# Reshaping a nanobody against a MerR family regulator

A phenylalanine stands out among the leucines and charged side chains of a largely helical site on the target, a MerR family transcriptional regulator from Alphaproteobacteria. The binder is a 112-residue nanobody. All structures here are modelled, and each effect on binding is judged from a computed score for the interface, not from experiment.

Target sequence: MADDNKTYTEEEILAELRLVTRSQLSIWIREGMVRPQMQAGQPLFDEMDRTRIELISTLCHDFEVNDDALCVFLNYLDQVHTLRRDMTRLMRAIDQQPGAIRQAILDHWENS

Starting nanobody: EVQLVESGGGLVQAGGSLRLSCVASGIIFLSLVMAWYRQPPGNERDWVATILDGITKYADSVKGRFTVSRDNAKNTLYLQMNSLEPEDTATYYCWDTYDSIWGQGTLVTVSS

The predicted pose of the binder on its target:
């Protein structure tokens, strides 16, 4: 991606992500589902924040997860994602070890 | 180091079928939220379908003709495209919504 790490104001987010209302975005920030930087009391969103808002909007509007369940569901989705990423990193680290070390790890794994 | 590689595009006559594949490398699990987008020549990128684990949603223009699926054992996302129309001509991209990663795209051309 050849992006320049652009930041977005709240108005720019709402203009680009038309299914997202101001009140929804305020709720998502208050509940910690989106954590933008605060500058002079105003939120500034980076590309990761924009992608996060788009994900939340997908859950809310495309999959019709209601607002009351949205935060809980997103927290579990984040936990599963983190676990999968951590497991991938661990398996890659193990694969990069000498074969004797890798085998010893696998043997202990299977006997635990 | 995660990469997404699409394949399966080509030239097909209207009414025909194609199956696209998106193989993820550098990770042992596909992200839980994956999507297909397409970019018709000279136009903006359009959403096609999203899959959240096993639950799917489709754009109205492709509903009933396209099916998205995933094979976690092969780290592969699929798009089965049936009853193709010339308006389906586009470069198709897979998208990892959680990690903001695009594939390189595969061209589908549907001739009348």
């Amino acid at each position: 991606m050849a992006d320049d790490n652009k930041t977005y104001t709240e108005e720019e987010i709402l203009a680009e992500l038309r299914l997202v209302t101001r009140s929804q975005l305020s709720i998502w920030i208050r509940e910690g589902m989106v954590r933008p930087q605060m500058q002079a009391g105003q939120p500034l969103f980076d590309e990761m924040d924009r992608t996060r808002i788009e994900l939340i909007s997908t859950l809310c509007h495309d999959f019709e997860v209601n607002d009351d369940a949205l935060c809980v569901f997103l927290n579990y989705l984040d936990q599963v994602h983190t676990l999968r990423r951590d497991m991938t990193r661990l398996m890659r680290a193990i694969d990069q070890q000498p074969g004797a070390i890798r085998q010893a790890i696998l043997d202990h794994w299977e006997n635990s | 180091e995660v990469q997404l590689v699409e394949s399966g595009g080509g030239l097909v006559q209207a009414g025909g079928s194609l199956r696209l594949s998106c193989v993820a490398s550098g990770i042992i699990f596909l992200s839980l939220v994956m999507a297909w987008y397409r970019q018709p020549p000279g136009n903006e990128r359009d959403w096609v379908a999203t899959i959240l684990d096993g639950i799917t949603k489709y754009a109205d223009s492709v509903k009933g003709r396209f099916t998205v699926s995933r094979d976690n054992a092969k780290n592969t996302l699929y798009l089965q495209m049936n009853s193709l129309e010339p308006e389906d001509t586009a470069t198709y991209y897979c998208w990892d919504t959680y990690d903001s990663i695009w594939g390189q795209g595969t061209l589908v051309t549907v001739s009348s």

Residues are numbered sequentially along each chain, not by an antibody scheme. At the start, the nanobody's CDR2 gathers around that phenylalanine, target Phe63. CDR1 runs along the target from Leu77 to Arg92, and CDR3 reaches Thr51, Leu55 and the region around His81. Each design carries substitutions in the nanobody and is compared with the parent, the best design up to that point.

## 1. Y98G

Y98G is predicted to be severely damaging. In the parent, Tyr98 of CDR3 rests against target Leu55, Leu77, Asp78 and His81 and forms a hydrogen bond with Asp78. Glycine removes the whole side chain and makes the loop more flexible, and the model no longer places the nanobody with confidence. The tyrosine probably serves as an anchor.

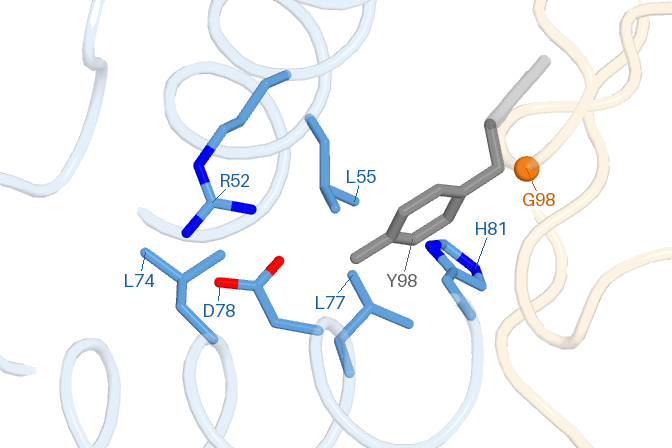
Y98G near target Leu55, Leu77, Asp78 and His81, with the old side chain in gray, the new residue in orange and target residues in blue. Dashes in these pictures mark polar contacts in a single prediction; a bond that most other predictions lack is treated as absent in the text.

## 2. I27F

I27F is predicted to be harmless, though no improvement. Ile27 in CDR1 lies against target Thr88, whereas the larger phenylalanine only grazes it. That contact seems to contribute little, and the parent keeps its isoleucine.

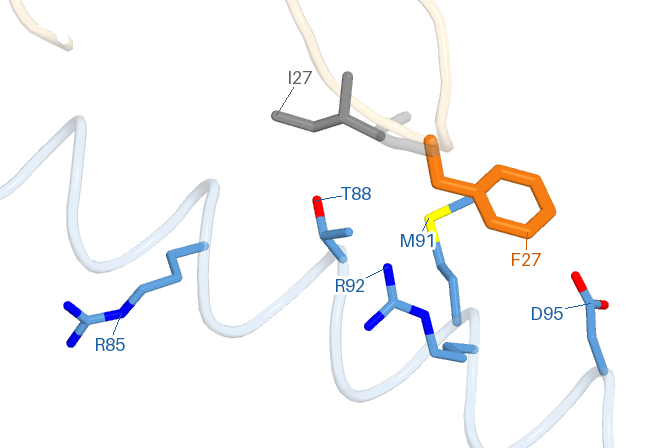
I27F with target Thr88, Met91 and Arg92.

## 3. Y98I

Y98I is inferior by the score, and its placement on the target is uncertain. Isoleucine is hydrophobic, but it is shorter than tyrosine and cannot form a side-chain hydrogen bond to target Asp78. Hydrophobic character alone appears insufficient here, so Tyr98 stays.

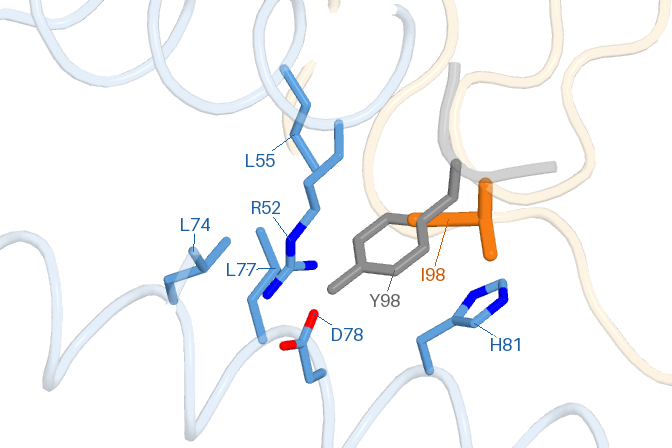
Y98I laid onto the parent's pose, among target Leu55, Leu77, Asp78 and His81.

## 4. I27R

With I27R, predicted binding is essentially unchanged. In place of the isoleucine's contact with target Thr88, the arginine leans on Met91 and forms a salt bridge with the target's Asp95. The nanobody also shifts, and its Ile28 loses both a contact with target Met87 and a backbone hydrogen bond to Thr88. Gains and losses may cancel, and the substitution is not kept.

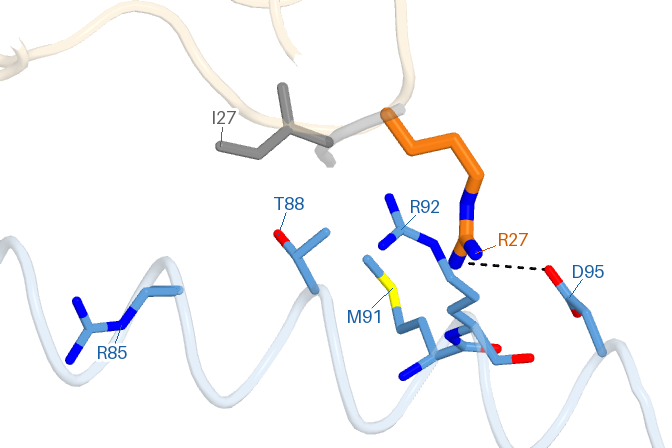
I27R with target Thr88, Met91 and Asp95.

## 5. I28R/Y98F

I28R/Y98F is computed to be unfavorable, and no reliable pose emerges. Arginine puts a charge where CDR1's Ile28 sits against target Met87 and Thr88. Phenylalanine keeps the ring of Tyr98 but lacks the hydroxyl suited to bonding with target Asp78. Either change could be responsible, so this design does not establish the value of the hydroxyl. Both are dropped.

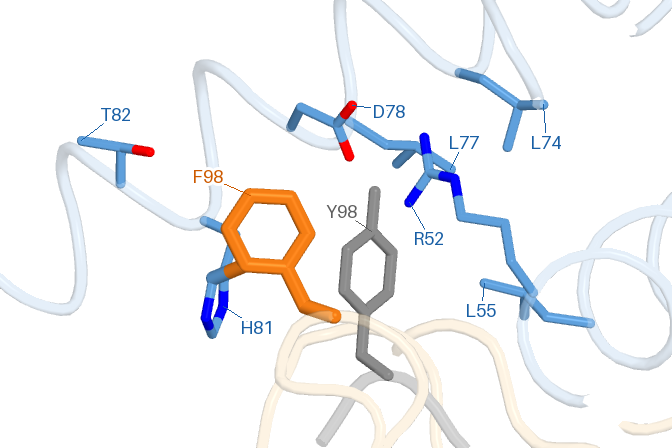
The Y98F substitution of I28R/Y98F, with target Leu55, Leu77, Asp78 and His81.

## 6. L32I

L32I is predicted to be advantageous. Leu32 in CDR1 contacts target Leu77, and isoleucine keeps that contact while adding Val80 and His81. In CDR2, Leu52 also comes to rest on target Leu59. The two side chains are isomers, so the benefit likely comes from shape, with branching nearer the backbone fitting this helical surface better. This design becomes the parent.

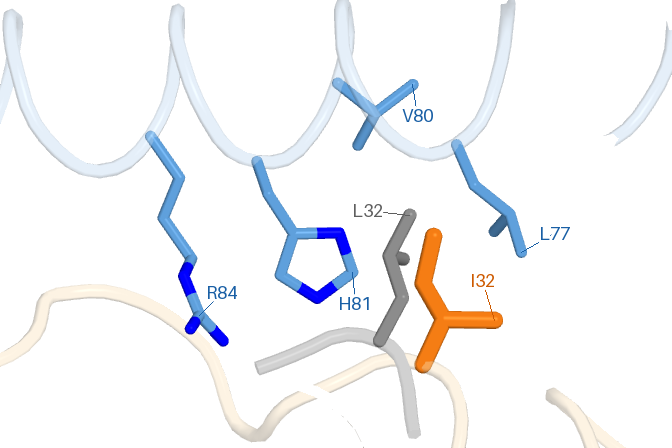
L32I with target Leu77, Val80, His81 and Arg84.

## 7. I55E

Predicted binding is far weaker with I55E. The nanobody's Ile55, in CDR2, lies against target Phe63, and with glutamate the model finds no convincing arrangement of the complex. A carboxylate is a poor partner for an aromatic face and is costly to shield from water, which may explain the loss. Ile55 remains.

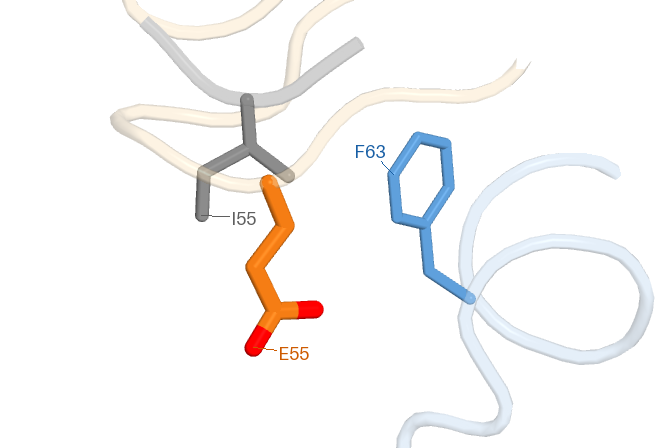
I55E beside target Phe63.

## 8. L52I

L52I is predicted to be harmful. The nanobody's Leu52 touches target Leu59, Phe63 and Phe73, while isoleucine holds on to Leu59 and Phe63 but loses Phe73. Leucine branches farther from the backbone and seems to reach better into this hydrophobic patch, so it stays. The same exchange that helps at position 32 can hurt in different surroundings.

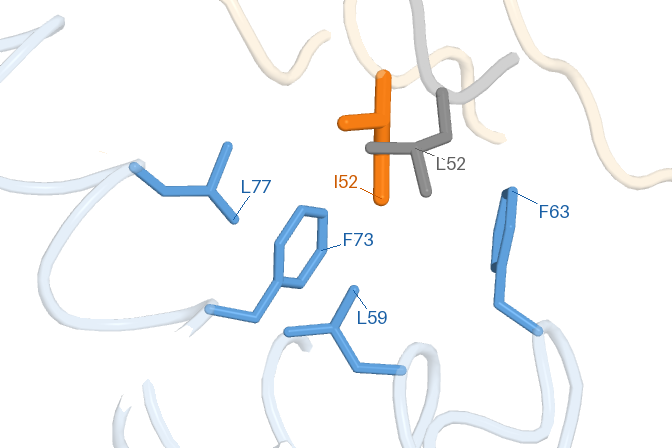
L52I with target Leu59, Phe63 and Phe73.

## 9. L30W

L30W is computed to be highly unfavorable and is discarded. Leu30 in CDR1 binds target Arg84 through a backbone hydrogen bond, which tryptophan could in principle also make, yet the variant has no dependable pose. The contacts do not explain this, although the bulky indole might disturb the loop that presents that backbone.

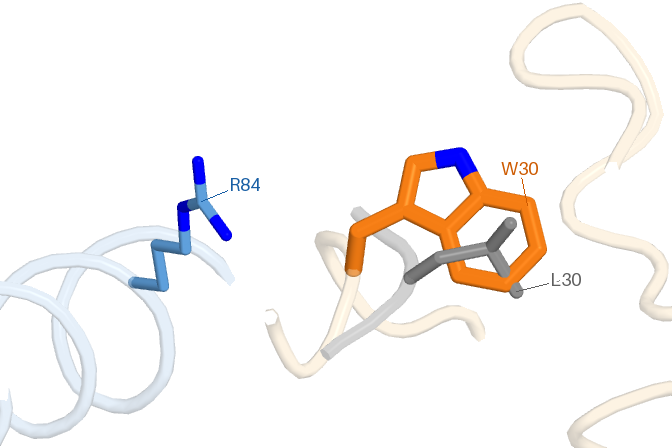
L30W beside target Arg84.

## 10. Y98S

Y98S is greatly inferior by the score, and the model cannot settle on a binding mode. Serine has a hydroxyl, but no ring to carry it toward target Asp78 or to cover Leu55, Leu77 and His81. Serine and glycine both cost more than isoleucine does, suggesting that bulk matters at this position. Tyr98 is retained.

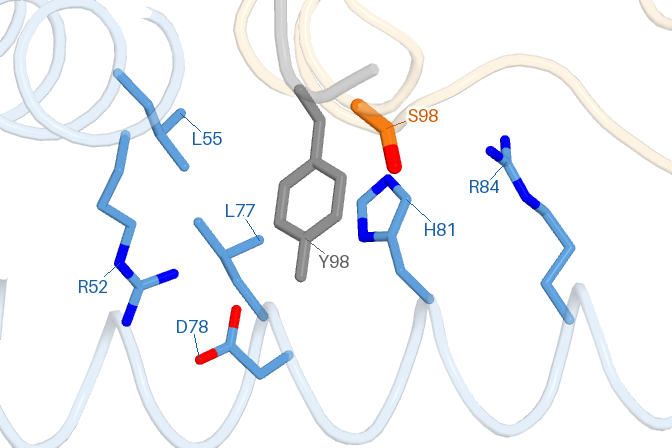
Y98S laid onto the parent's pose, near target Leu55, Leu77, Asp78 and His81.

## 11. T50V

T50V is predicted to be very damaging. Thr50 in CDR2 contacts target Phe63, and valine is nearly the same shape, with a methyl in place of the hydroxyl. Even so, the complex is no longer predicted with confidence. The parent's contacts offer no clear reason, but the hydroxyl may matter beside target Asp62 or within the nanobody itself. Threonine stays.

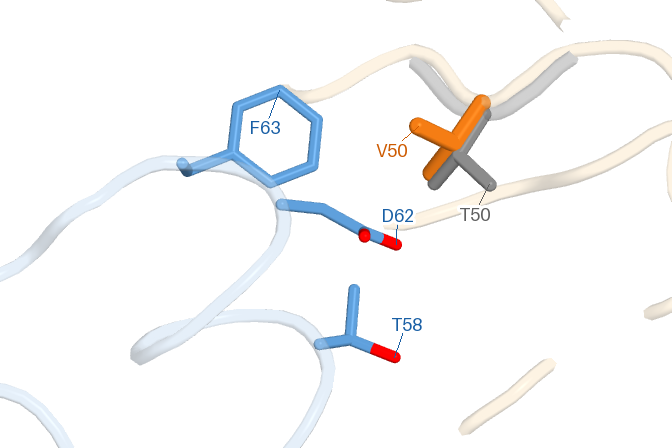
T50V laid onto the parent's pose, with target Thr58, Asp62 and Phe63.

## 12. D99Q

With D99Q, predicted binding is weaker. In the current parent, Asp99 of CDR3 forms a salt bridge with target Arg84, whereas the neutral glutamine simply lies against His81. The nanobody's Ile28 also loses contact with target Arg84 and Thr88. A negative charge appears to suit this basic stretch of the target, and Asp99 is kept.

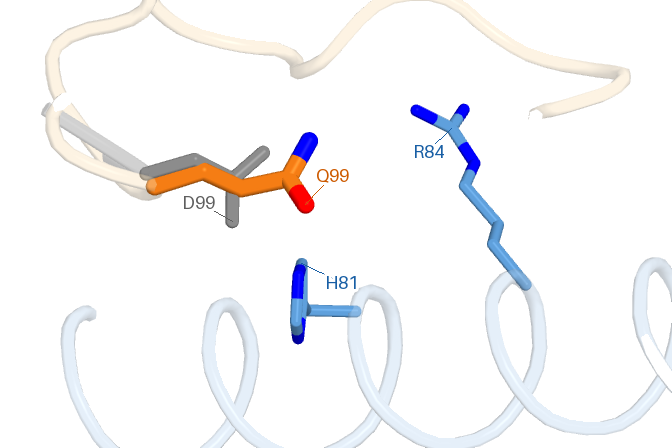
D99Q with target His81 and Arg84.

## 13. S100G

S100G is superior by the score. Ser100 in CDR3 touches target Thr51 and hydrogen-bonds to it, while glycine hardly reaches it. Meanwhile Ile27 of the nanobody regains contact with target Thr88. The local contacts do not account for the gain, but glycine may let the loop settle more comfortably. This design is the new parent.

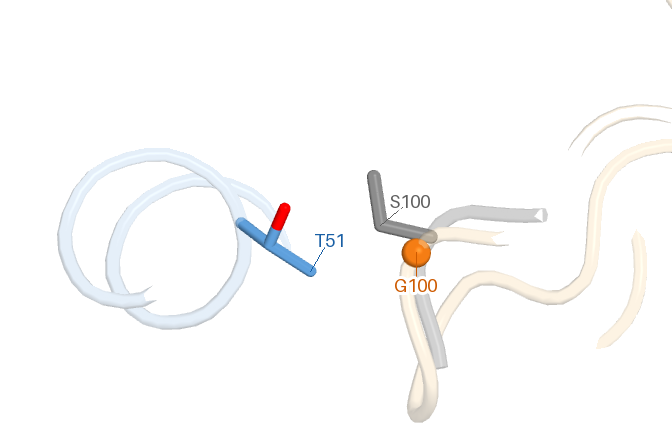
S100G beside target Thr51.

## 14. T97I

T97I is predicted to be tolerated, with no clear benefit. Threonine and isoleucine at this CDR3 position both contact target Leu55. Elsewhere, the nanobody's Trp95 moves against target Glu54, but its Tyr37 loses a hydrogen bond to that glutamate. Its Ile27 and Ile32 also part from target Thr88 and His81, respectively. The rearrangement seems to be an even trade, and the parent is unchanged.

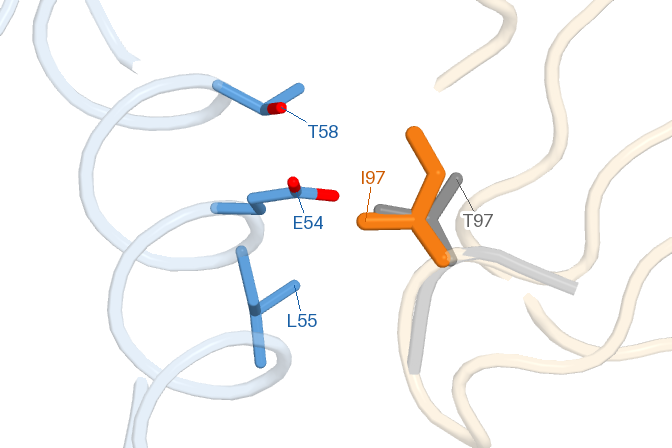
T97I with target Glu54, Leu55 and Thr58.

## 15. W95H

W95H is predicted to be helpful. Both tryptophan and histidine at this CDR3 position only brush target Glu54, and the nanobody's Ile27 loses its contact with target Thr88, so the contacts leave the gain unexplained. A smaller, more polar ring may be easier to accommodate beside a carboxylate. His95 is carried forward.

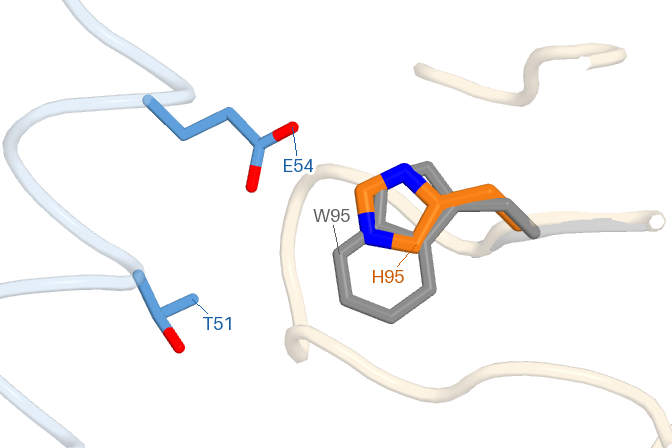
W95H with target Thr51 and Glu54.

## 16. G26T

G26T is computed to be neutral. Gly26 in CDR1 makes a backbone hydrogen bond with target Arg92, while threonine has only marginal contact with it. This bond at the edge of the interface appears dispensable, but with nothing gained, the parent keeps glycine.

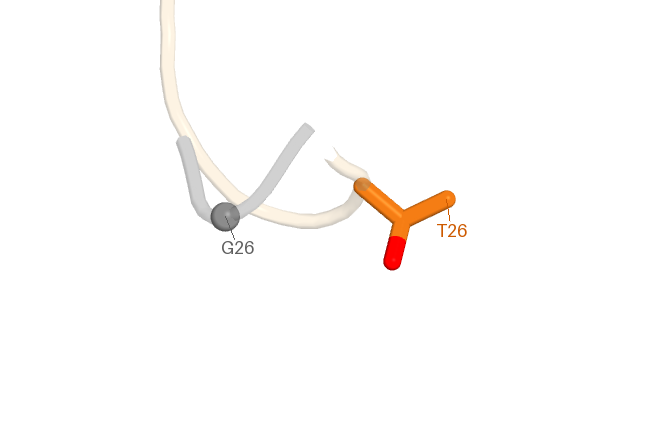
G26T with the parent laid onto the new pose, and no target residue near enough to be drawn.

## 17. H95R

H95R is about level with the parent by the score. Where histidine merely skims target Glu54, arginine forms a salt bridge with it, and the nanobody's Lys57 picks up a contact with target Asp62. However, the arginine also comes close to the target's Arg50. Repulsion between those positive charges may offset the salt bridge, and His95 stays.

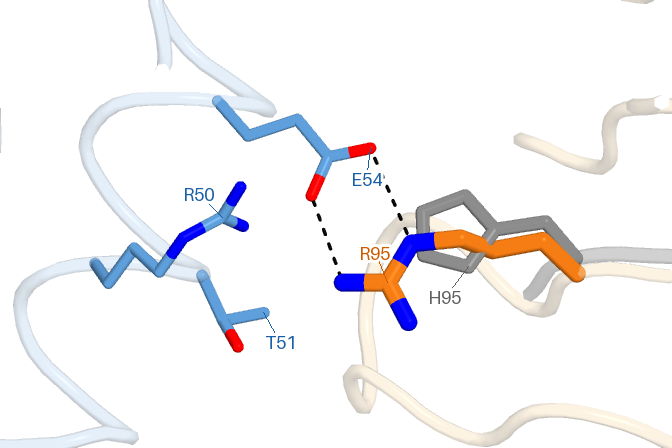
H95R with target Arg50, Thr51 and Glu54.

## 18. S31P/T97I

S31P/T97I is computed to be favorable and becomes the parent. In CDR1, Ser31 grazes target His81, and proline is just as lightly in touch with Arg84. In CDR3, Ile97 extends the threonine's contact with target Leu55 to Glu54 and Thr58. The nanobody's His95 now presses against Glu54 and hydrogen-bonds to it, and its Thr50 gains a hydrogen bond to target Asp62. In exchange, its Val33 leaves target Leu55 and its Leu52 leaves Leu59.

Proline may stiffen CDR1 while isoleucine covers more of the target helix. T97I alone makes little difference in design 14, but that parent still has Trp95, so neither substitution can be given the credit here.

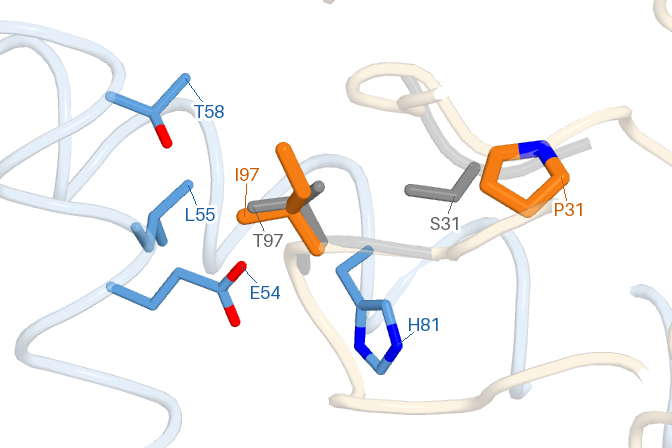
S31P/T97I with target Glu54, Leu55, Thr58 and His81.

## The resulting nanobody

The best design overall is design 18, which carries S31P/L32I/W95H/T97I/S100G. Its predicted binding is far stronger than that of the starting nanobody, and its interface is modelled with confidence.

Final sequence: EVQLVESGGGLVQAGGSLRLSCVASGIIFLPIVMAWYRQPPGNERDWVATILDGITKYADSVKGRFTVSRDNAKNTLYLQMNSLEPEDTATYYCHDIYDGIWGQGTLVTVSS

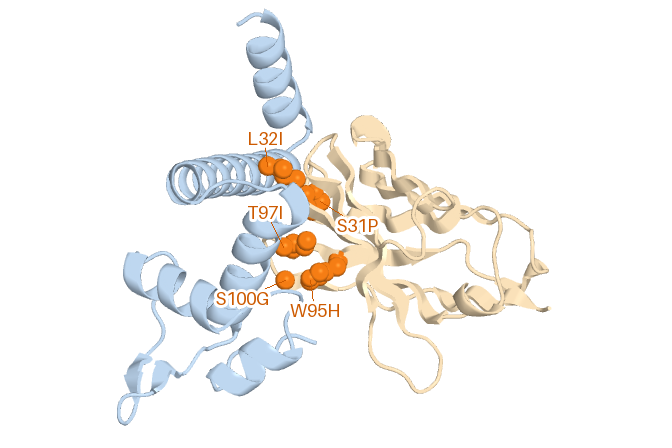
The whole final complex, with the target in pale blue, the nanobody in pale orange and the side chains that differ from the start as orange spheres.

## What this target wants from a binder

The predictions favor tyrosine at nanobody position 98, spanning target Leu55, Leu77 and His81 and hydrogen-bonding to Asp78. Around target Phe63, they favor leucine at 52, a hydrophobic side chain such as isoleucine at 55, and threonine at 50, which can also bond to Asp62. Isoleucine at 32 suits the surface formed by target Leu77 and Val80, while the backbone of positions 28 and 30 bonds to Thr88 and Arg84.

In CDR3, the preference is for aspartate at 99 near the target's His81 and Arg84, glycine at 100, and histidine at 95 beside Glu54, with arginine about as good. Isoleucine at 97 is favored in combination with Pro31 and His95. Positions 26 and 27 tolerate the changes tried but gain nothing from them.

The predictions argue against shrinking Tyr98, placing a negative charge at 55, removing the hydroxyl at 50 or the charge at 99, and putting tryptophan at 30. Even an exchange of isomers can be costly at 52, so the shape of each side chain needs as much attention as its chemistry.